The starting design is a 70-residue minibinder that lies along an exposed strand of dTDP-L-rhamnose 4-epimerase from Actinomycetota, with its first helix resting beside that strand. All structures here are models, and computation alone decides whether a change strengthens, weakens or maintains binding.

Target sequence, possibly a single domain: MIALRYHNVYGPAMPRDTPYSGVAAIFRSALENGQPPRVFEDGGQMRDFVHVDDVAAANLAAVTADRVGFTALNVCSGQPISILAVATALCEARGSGTAPVITGGYRHGDVRHLVADPARAAELLGFRAAVTPRDGLREFAFAPLRD

Starting binder sequence: SVFELRIRRRGNAIEIHVYKEDVEGNEREFADLLRDQHFEIVSDDSLEYLILYVYDEDGSYRRIELPRPR

Computed backbone of the complex, before any changes:
Amino acid sequence: MIALRYHNVYGPAMPRDTPYSGVAAIFRSALENGQPPRVFEDGGQMRDFVHVDDVAAANLAAVTADRVGFTALNVCSGQPISILAVATALCEARGSGTAPVITGGYRHGDVRHLVADPARAAELLGFRAAVTPRDGLREFAFAPLRD
Amino acid sequence: SVFELRIRRRGNAIEIHVYKEDVEGNEREFADLLRDQHFEIVSDDSLEYLILYVYDEDGSYRRIELPRPR
């Protein structure tokens, strides 16, 4: 039995503009509509983002592993990034001249930083994320989303 | 968001074990994981079923067998 903890998944076919969308998909959808990404707090909150291709690779490694007992692993890029940096990267990749807007708002229940250690997945499954947030967000700026 | 899933292969099935509260808090991501984005990238055509165990806090569970979407 392997427990996989997925951190902020993004990539092709993520849901558009829904209450359940990940923050990267929300920012990308705003830009498609000619609107700036709206960033809560000061945008300094740190998260780990993991590309869907790396999630698929981690799932494959987990289902093919012949392990006895319980093992818990993080599925993450290992490269924490601020929410403002995510919004900025998407704005720059699209080239529209739009910049993020810091609203100063606060989402109830959010923690300031939520980052993860990828070491156990590397040691126990040989899984390492291959897509950096920088490269993955540049691709994601134009990836198809799901209605 | 952070979402936890427990996974194991058994024969032609993948077993998925989750707590009810994790599913309810991450309903969209969980549905995407089961159907479209992450499971279909697994290229092993010998897999025929997903078996889903949804646990309540008292350790009781529902068992749901899902055929692979095709």
């Amino acid at each position: 039995m392997i427990a996989l903890r997925y951190h902020n998944v993004y990539g092709p076919a993520m849901p558009r503009d829904t209450p359940y969308s990940g923050v990267a998909a929300i920012f990308r959808s705003a830009l498609e509509n000619g609107q700036p990404p709206r960033v809560f707090e000061d945008g300094g909150q740190m998260r780990d983002f993991v590309h869907v291709d790396d999630v698929a690779a981690a799932n494959l490694a987990a289902v093919t592993a012949d392990r006895v007992g319980f093992t818990a692993l993080n599925v993450c890029s290992g490269q924490p990034i601020s929410i403002l940096a995510v919004a900025t990267a998407l704005c720059e990749a699209r080239g529209s001249g739009t910049a993020p807007v810091i609203t100063g708002g606060y989402r109830h229940g959010d923690v300031r930083h939520l980052v993860a250690d990828p070491a156990r997945a590397a040691e126990l499954l040989g899984f390492r994320a291959a897509v950096t947030p920088r490269d993955g967000l540049r691709e994601f700026a134009f990836a198809p989303l799901r209605d | 968001s952070v979402f936890e899933l427990r996974i194991r292969r058994r024969g032609n099935a993948i077993e998925i074990h989750v707590y009810k509260e994790d599913v309810e808090g991450n309903e969209r991501e969980f549905a995407d994981l089961l159907r479209d984005q992450h499971f279909e990238i697994v290229s092993d055509d010998s897999l025929e079923y997903l078996i889903l165990y949804v646990y309540d806090e008292d350790g009781s569970y529902r068992r749901i067998e899902l055929p692979r979407p095709r």

The binder's first strand pairs with the target's, as Phe3, Leu5 and Ile7 form backbone hydrogen bonds with target Tyr6, Leu4 and Ile2, respectively. In the binder's helix, His38 and Ile41 meet target Val55 and Ala56, while Asp36 forms a salt bridge with target Arg146. Each mutant is built on and compared with the template, the best design so far. Target residues are labelled as such, and all others belong to the binder.

The first mutant combines Glu4 to Phe with Arg6 to Glu. Glu4 touches target Ala3 and forms a salt bridge with target Arg5, and Arg6 lies against target Met1, Ala3 and Phe70. Swap in both and the design ends up a weaker predicted binder, with no reliable placement on the target. Either the lost salt bridge or the reversed charge could contribute. The starting design remains the template.

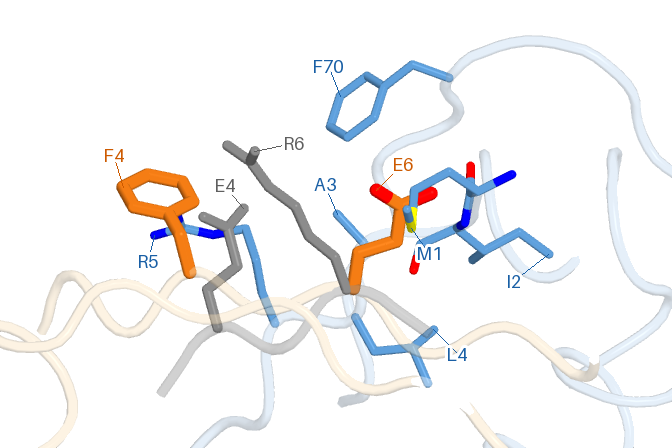
Glu4 to Phe and Arg6 to Glu, laid onto the earlier pose near target Met1, Ala3, Arg5 and Phe70, with old side chains gray, new ones orange and target residues blue. Each close-up shows one of several predicted models, with close polar atoms joined by dashes; the text goes by what most predictions agree on, which may be fewer bonds.

Leu33 to Phe alters a helix residue that has no steady target contact. Predicted engagement intensifies greatly, and this mutant becomes the template. The pose shifts, with the ring meeting target Met14 and Val52, Leu5 gaining target Leu4, and Ile7 gaining target Asn59, while His38 leaves target Val55. The ring probably reaches a nonpolar patch that leucine was missing, although the rearrangement may matter too.

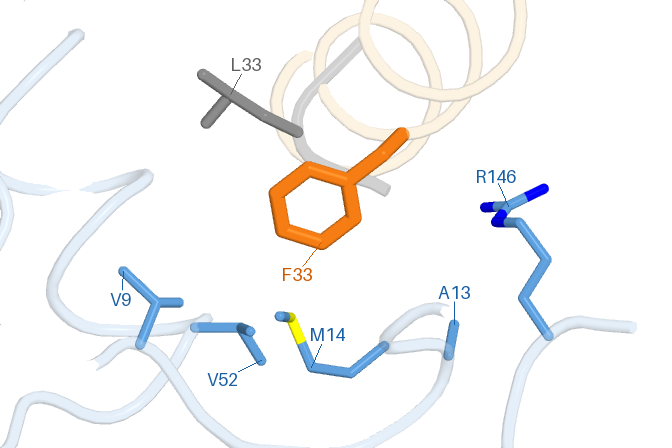
Leu33 to Phe near target Met14 and Val52, with the old binder laid onto the new pose.

Leu5 to Phe and Arg8 to Lys come together in the first strand, where Leu5 contacts target Leu4 and Tyr6, and Arg8 contacts target Met1. The effect on predicted binding is a large reduction, and the binder's position becomes uncertain. The ring may crowd the paired strands, or lysine may substitute poorly for arginine, but the pair cannot distinguish these possibilities.

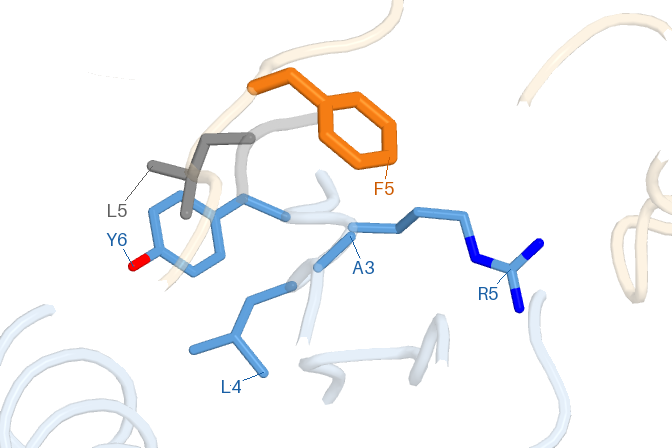
Leu5 to Phe beside target Leu4 and Tyr6.

Leu5 to Lys alone changes the side chain facing target Leu4 and Tyr6. With it, the design is expected to bind far more weakly, and no dependable complex emerges. A charge is probably costly among these largely nonpolar neighbours.

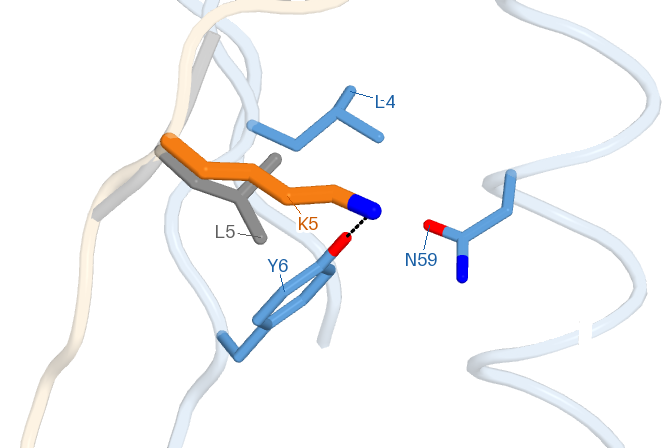
Leu5 to Lys near target Leu4, Tyr6 and Asn59.

Arg8 to Glu reverses the charge of the residue lying against target Met1. Modelled engagement wanes sharply, leaving no trustworthy arrangement. Arginine's long side chain may cover the methionine better, though that contact does not fully explain so large a loss.

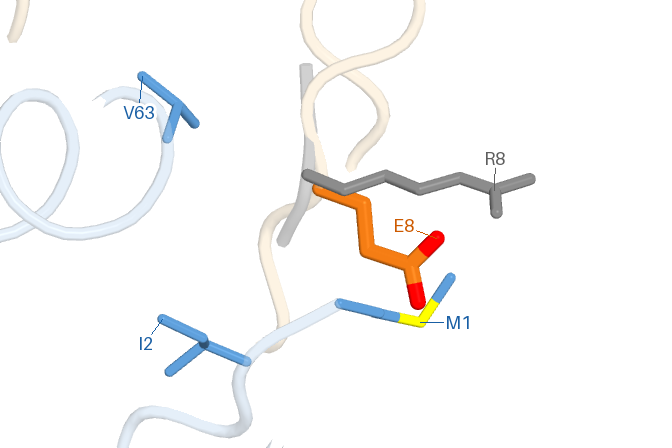
Arg8 to Glu, laid onto the earlier pose near target Met1 and Ile2.

His38 to Ile replaces a helix residue that touches and hydrogen-bonds to target Asn59. The predicted effect is a large improvement, and the swap joins Phe33 in the template. Isoleucine keeps the contact without the hydrogen bond, and Ile41 now also reaches target Ala57 and Leu60, although Leu5 loses target Leu4. A nonpolar side chain seems to seat the two helices together better.

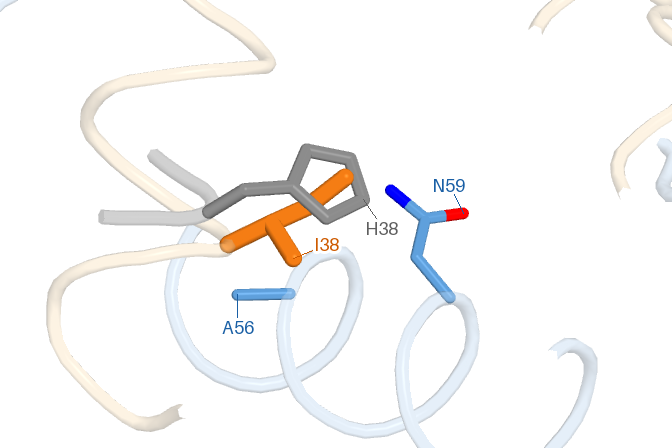
His38 to Ile beside target Ala56 and Asn59.

Ile14 to Lys falls in the second strand, where isoleucine rests against target Val63. This swap yields a far weaker predicted binder that cannot be placed with confidence. Valine offers nothing to offset a charge, and lysine may also disturb the binder's own fold.

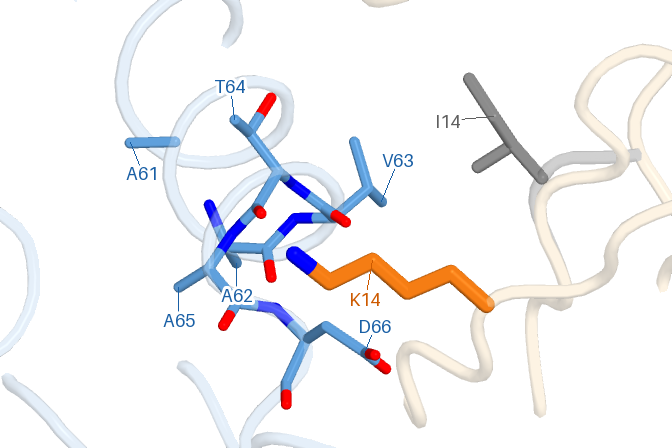
Ile14 to Lys, laid onto the earlier pose near target Ala62 and Val63.

Leu5 to Ile exchanges isomers at a residue now pairing with target Leu4 through its backbone and touching target Tyr6. Computed engagement persists about unchanged, so leucine stays. Isoleucine keeps these interactions and adds side-chain contact with target Leu4, while Glu29 loses target Pro15. Either aliphatic shape apparently fits.

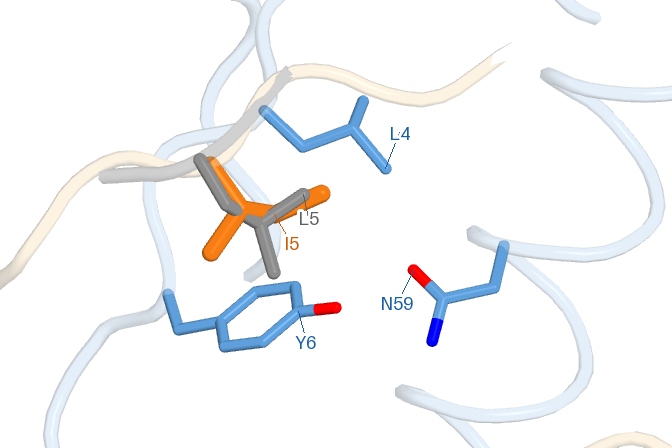
Leu5 to Ile near target Leu4, Tyr6 and Asn59.

Phe3 to Met is paired with Glu29 to Thr. Phe3 contacts target Tyr6 and Tyr20, and Glu29, in the helix, contacts target Pro15. Predicted binding improves, and both swaps enter the template. Met3 keeps the backbone pairing and target Tyr20 but gives up side-chain contact with target Tyr6. Thr29 stays on the proline, and Leu5 regains target Leu4. A flexible methionine or an uncharged threonine could ease the fit, but neither can be credited alone.

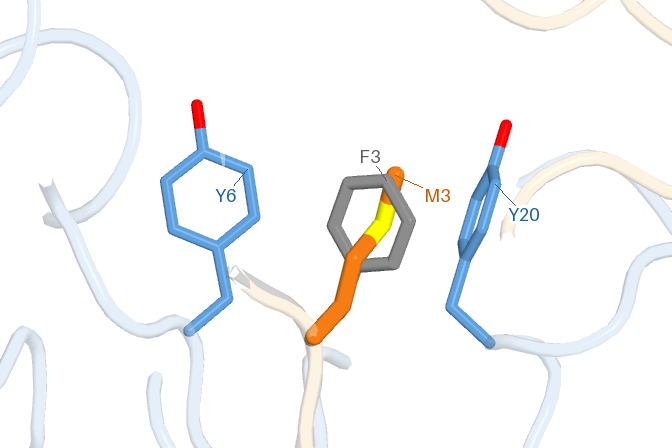
Phe3 to Met beside target Tyr6 and Tyr20.

Phe30 to Ala and Ile38 to Val shrink helix residues that touch target Tyr20 and Asn59, respectively. Make both swaps and the binder is predicted to be far weaker, with its docking unresolved. Lost nonpolar bulk is a plausible cause, at either site or both.

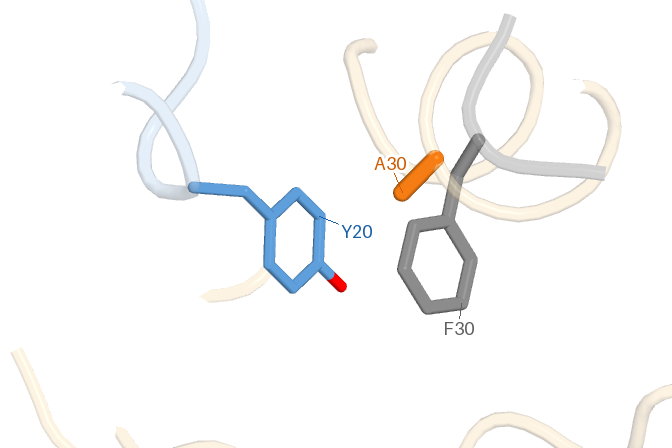
Phe30 to Ala near target Tyr20.

Arg8 to Ile and Ile14 to Tyr change the residues against target Met1 and Val63. Expected engagement falls steeply, and the model finds no convincing placement. Isoleucine lacks arginine's reach and charge, while tyrosine may be too bulky beside the valine, so either could be responsible.

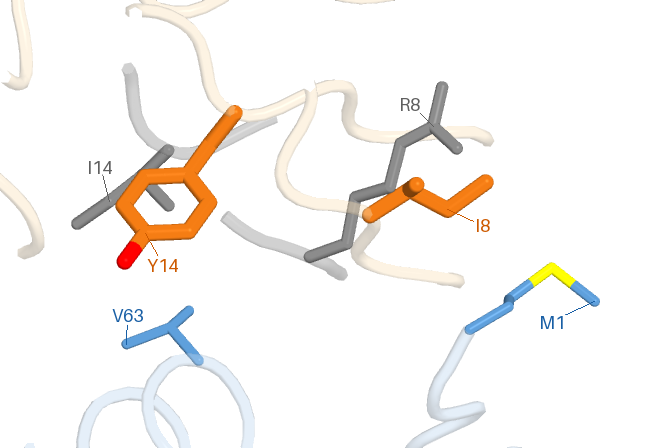
Arg8 to Ile and Ile14 to Tyr near target Met1 and Val63.

Glu4 to Leu removes the acid that forms a salt bridge with target Arg5 and now also touches target Ala72. Predicted binding is comparable to that of the template, which is retained. Leucine only grazes target Ala3, Leu4 and Ala72. Elsewhere Ser1 loses its backbone pairing with target Asn8, and Ile38 gains target Leu60. The salt bridge appears dispensable, perhaps because water competes for it.

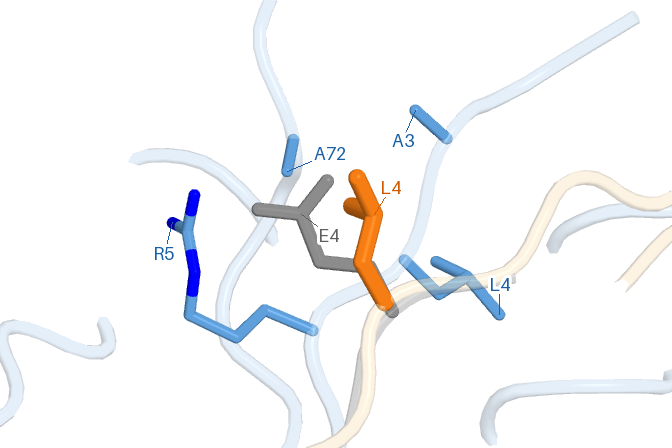
Glu4 to Leu near target Ala3, Leu4, Arg5 and Ala72.

Glu4 to Asp shortens the same partner of target Arg5. The design ends up with about the same predicted strength, and glutamate stays. Aspartate preserves the salt bridge but no longer reaches target Ala72, again suggesting a tolerant position.

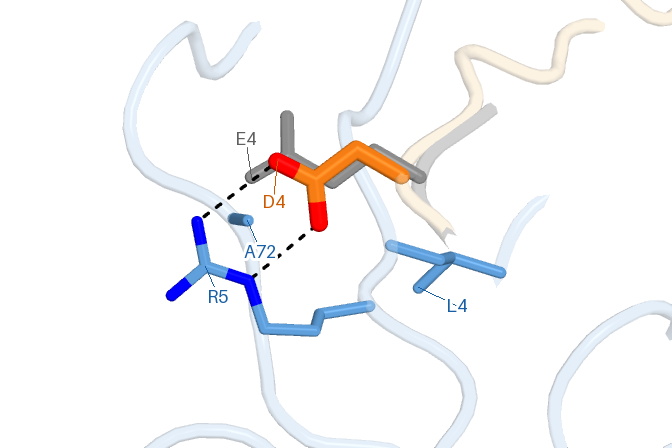
Glu4 to Asp near target Arg5 and Ala72.

Ile7 to Val trims a strand residue that contacts target Leu4, Asn59 and Val63. Modelled engagement wanes, and the swap is dropped. Valine keeps the backbone pairing with target Ile2 but trades those side-chain contacts for target Ala62. Thr29 gains target Arg146 and Ile38 gains target Leu60, evidently without compensating. Isoleucine's extra carbon probably helps fill the space between the target's strand and helix.

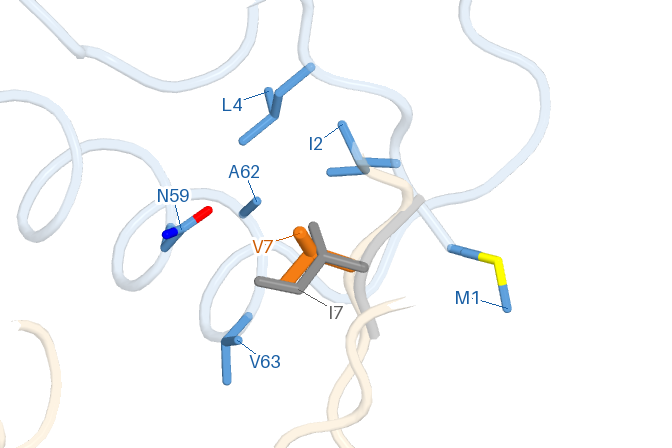
Ile7 to Val among target Ile2, Leu4, Asn59, Ala62 and Val63.

Phe30 to Leu replaces the ring lying against target Tyr20. There is little effect on computed binding, and the template stands. Leucine holds the contact and adds a backbone hydrogen bond to that tyrosine, while Leu34 gains target Tyr6 and Ile41 loses target Ala57. An aromatic ring seems unnecessary here.

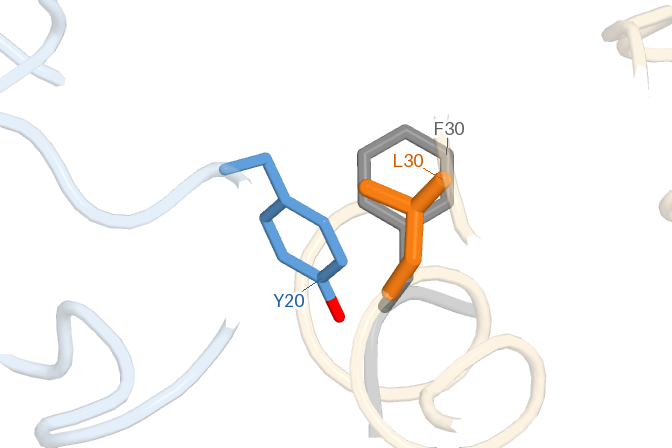
Phe30 to Leu beside target Tyr20.

Phe33 to Val shrinks a side chain that now touches target Ala13, Met14, Pro15 and Val52. Swap it in and the design is predicted to bind much like the template, so phenylalanine stays. Valine keeps target Pro15 and otherwise meets target Tyr20 and Arg146. These alternative contacts may compensate, so size alone does not account for the earlier gain over leucine.

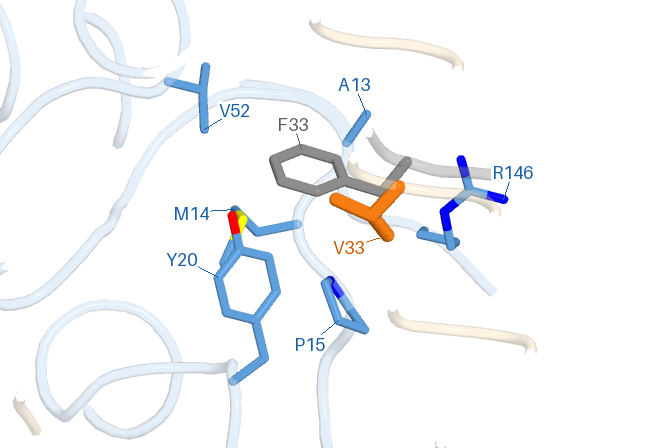
Phe33 to Val near target Met14, Pro15, Tyr20, Val52 and Arg146.

Phe33 to Tyr adds a hydroxyl to the ring in that same patch around target Met14 and Val52. Predicted engagement declines, and the template is kept. Tyrosine retains the ring's contacts and adds target Tyr20 and Arg146, but Leu5 loses side-chain contact with target Leu4 and Gln37 loses target Val52. The hydroxyl may be poorly accommodated, nudging the binder away elsewhere.

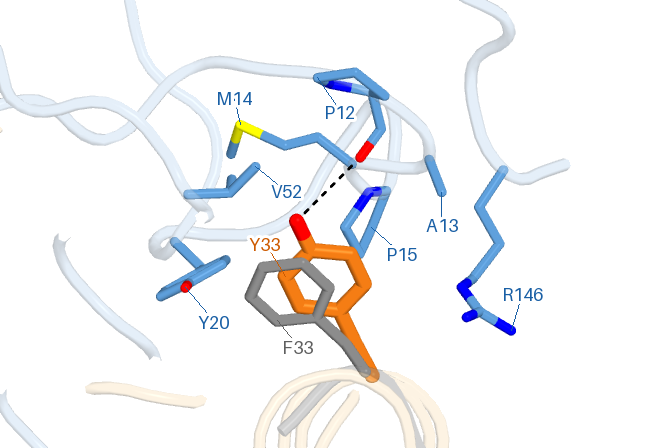
Phe33 to Tyr among target Ala13, Met14, Pro15, Tyr20, Val52 and Arg146.

Met3 to Val accompanies Leu5 to Tyr. Met3 touches target Tyr20, and Leu5 touches target Leu4 and Tyr6. The expected effect is reduced binding, so neither swap is kept. Backbone pairing survives, but Val3 misses target Tyr20, and Tyr5 gives up side-chain contact with target Leu4 while hydrogen-bonding to target Tyr6 and Asn59. The new bonds may not repay the lost nonpolar contact, though the two swaps cannot be separated.

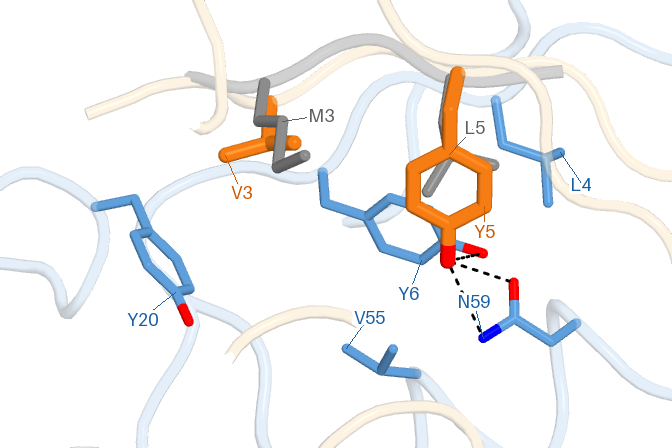
Met3 to Val and Leu5 to Tyr near target Leu4, Tyr6, Tyr20 and Asn59.

Arg9 to Tyr and Asp22 to Met alter a strand residue that just brushes target Val63 and a loop residue that skims target Pro19 and Tyr20. With both, the design is a far weaker predicted binder and has no well-defined position. Such marginal contacts do not explain the loss.

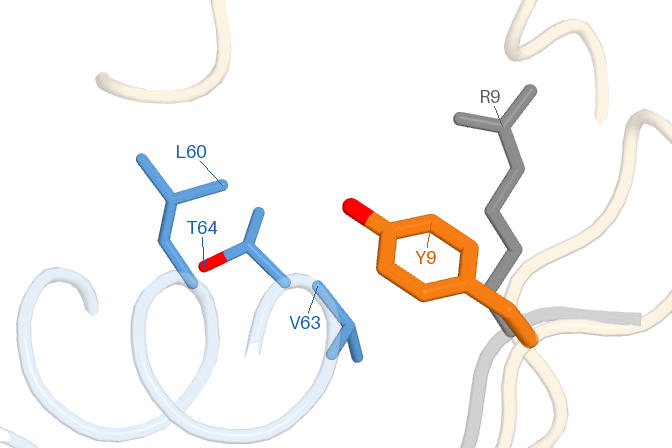
Arg9 to Tyr, laid onto the earlier pose near target Leu60, Val63 and Thr64.

The best design overall carries Phe3 to Met, Glu29 to Thr, Leu33 to Phe and His38 to Ile. Its interface is modelled with confidence, and it is predicted to bind far better than the starting design.

Final binder sequence: SVMELRIRRRGNAIEIHVYKEDVEGNERTFADFLRDQIFEIVSDDSLEYLILYVYDEDGSYRRIELPRPR

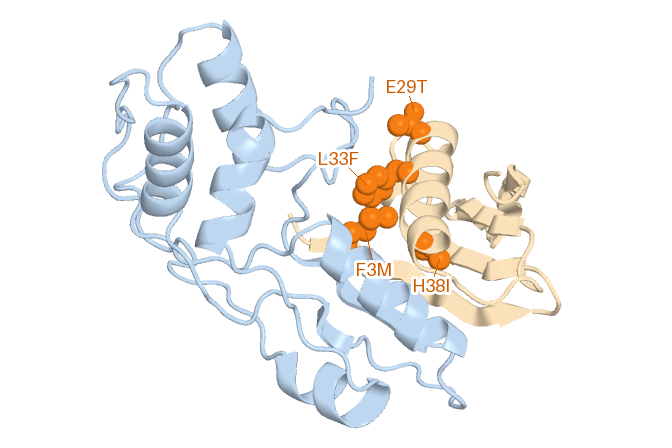
The final complex, with the target pale blue, the binder pale orange and side chains that differ from the start as orange spheres.

Against this target, the predictions favor backbone pairing through binder positions 3, 5 and 7, reinforced by nonpolar side chains. They favor leucine or isoleucine at 5, isoleucine over valine at 7, and keeping Ile14 against target Val63 and Arg8 against target Met1. In the helix, they favor phenylalanine or valine at 33, near the target's Met14 and Pro15 loop, and isoleucine over histidine at 38, against target Asn59. Phenylalanine or leucine serves at 30, beside target Tyr20. Met3 and Thr29 are supported only as a pair, and position 4 accepts either acid or leucine.

The predictions argue against lysine at 5 or 14, glutamate at 8, tyrosine at 33, and shrinking 30 and 38 together. Added contacts or hydrogen bonds do not by themselves improve predicted binding, and the models instead favor well-fitted nonpolar side chains on both sides of the join between the binder's paired strand and its helix.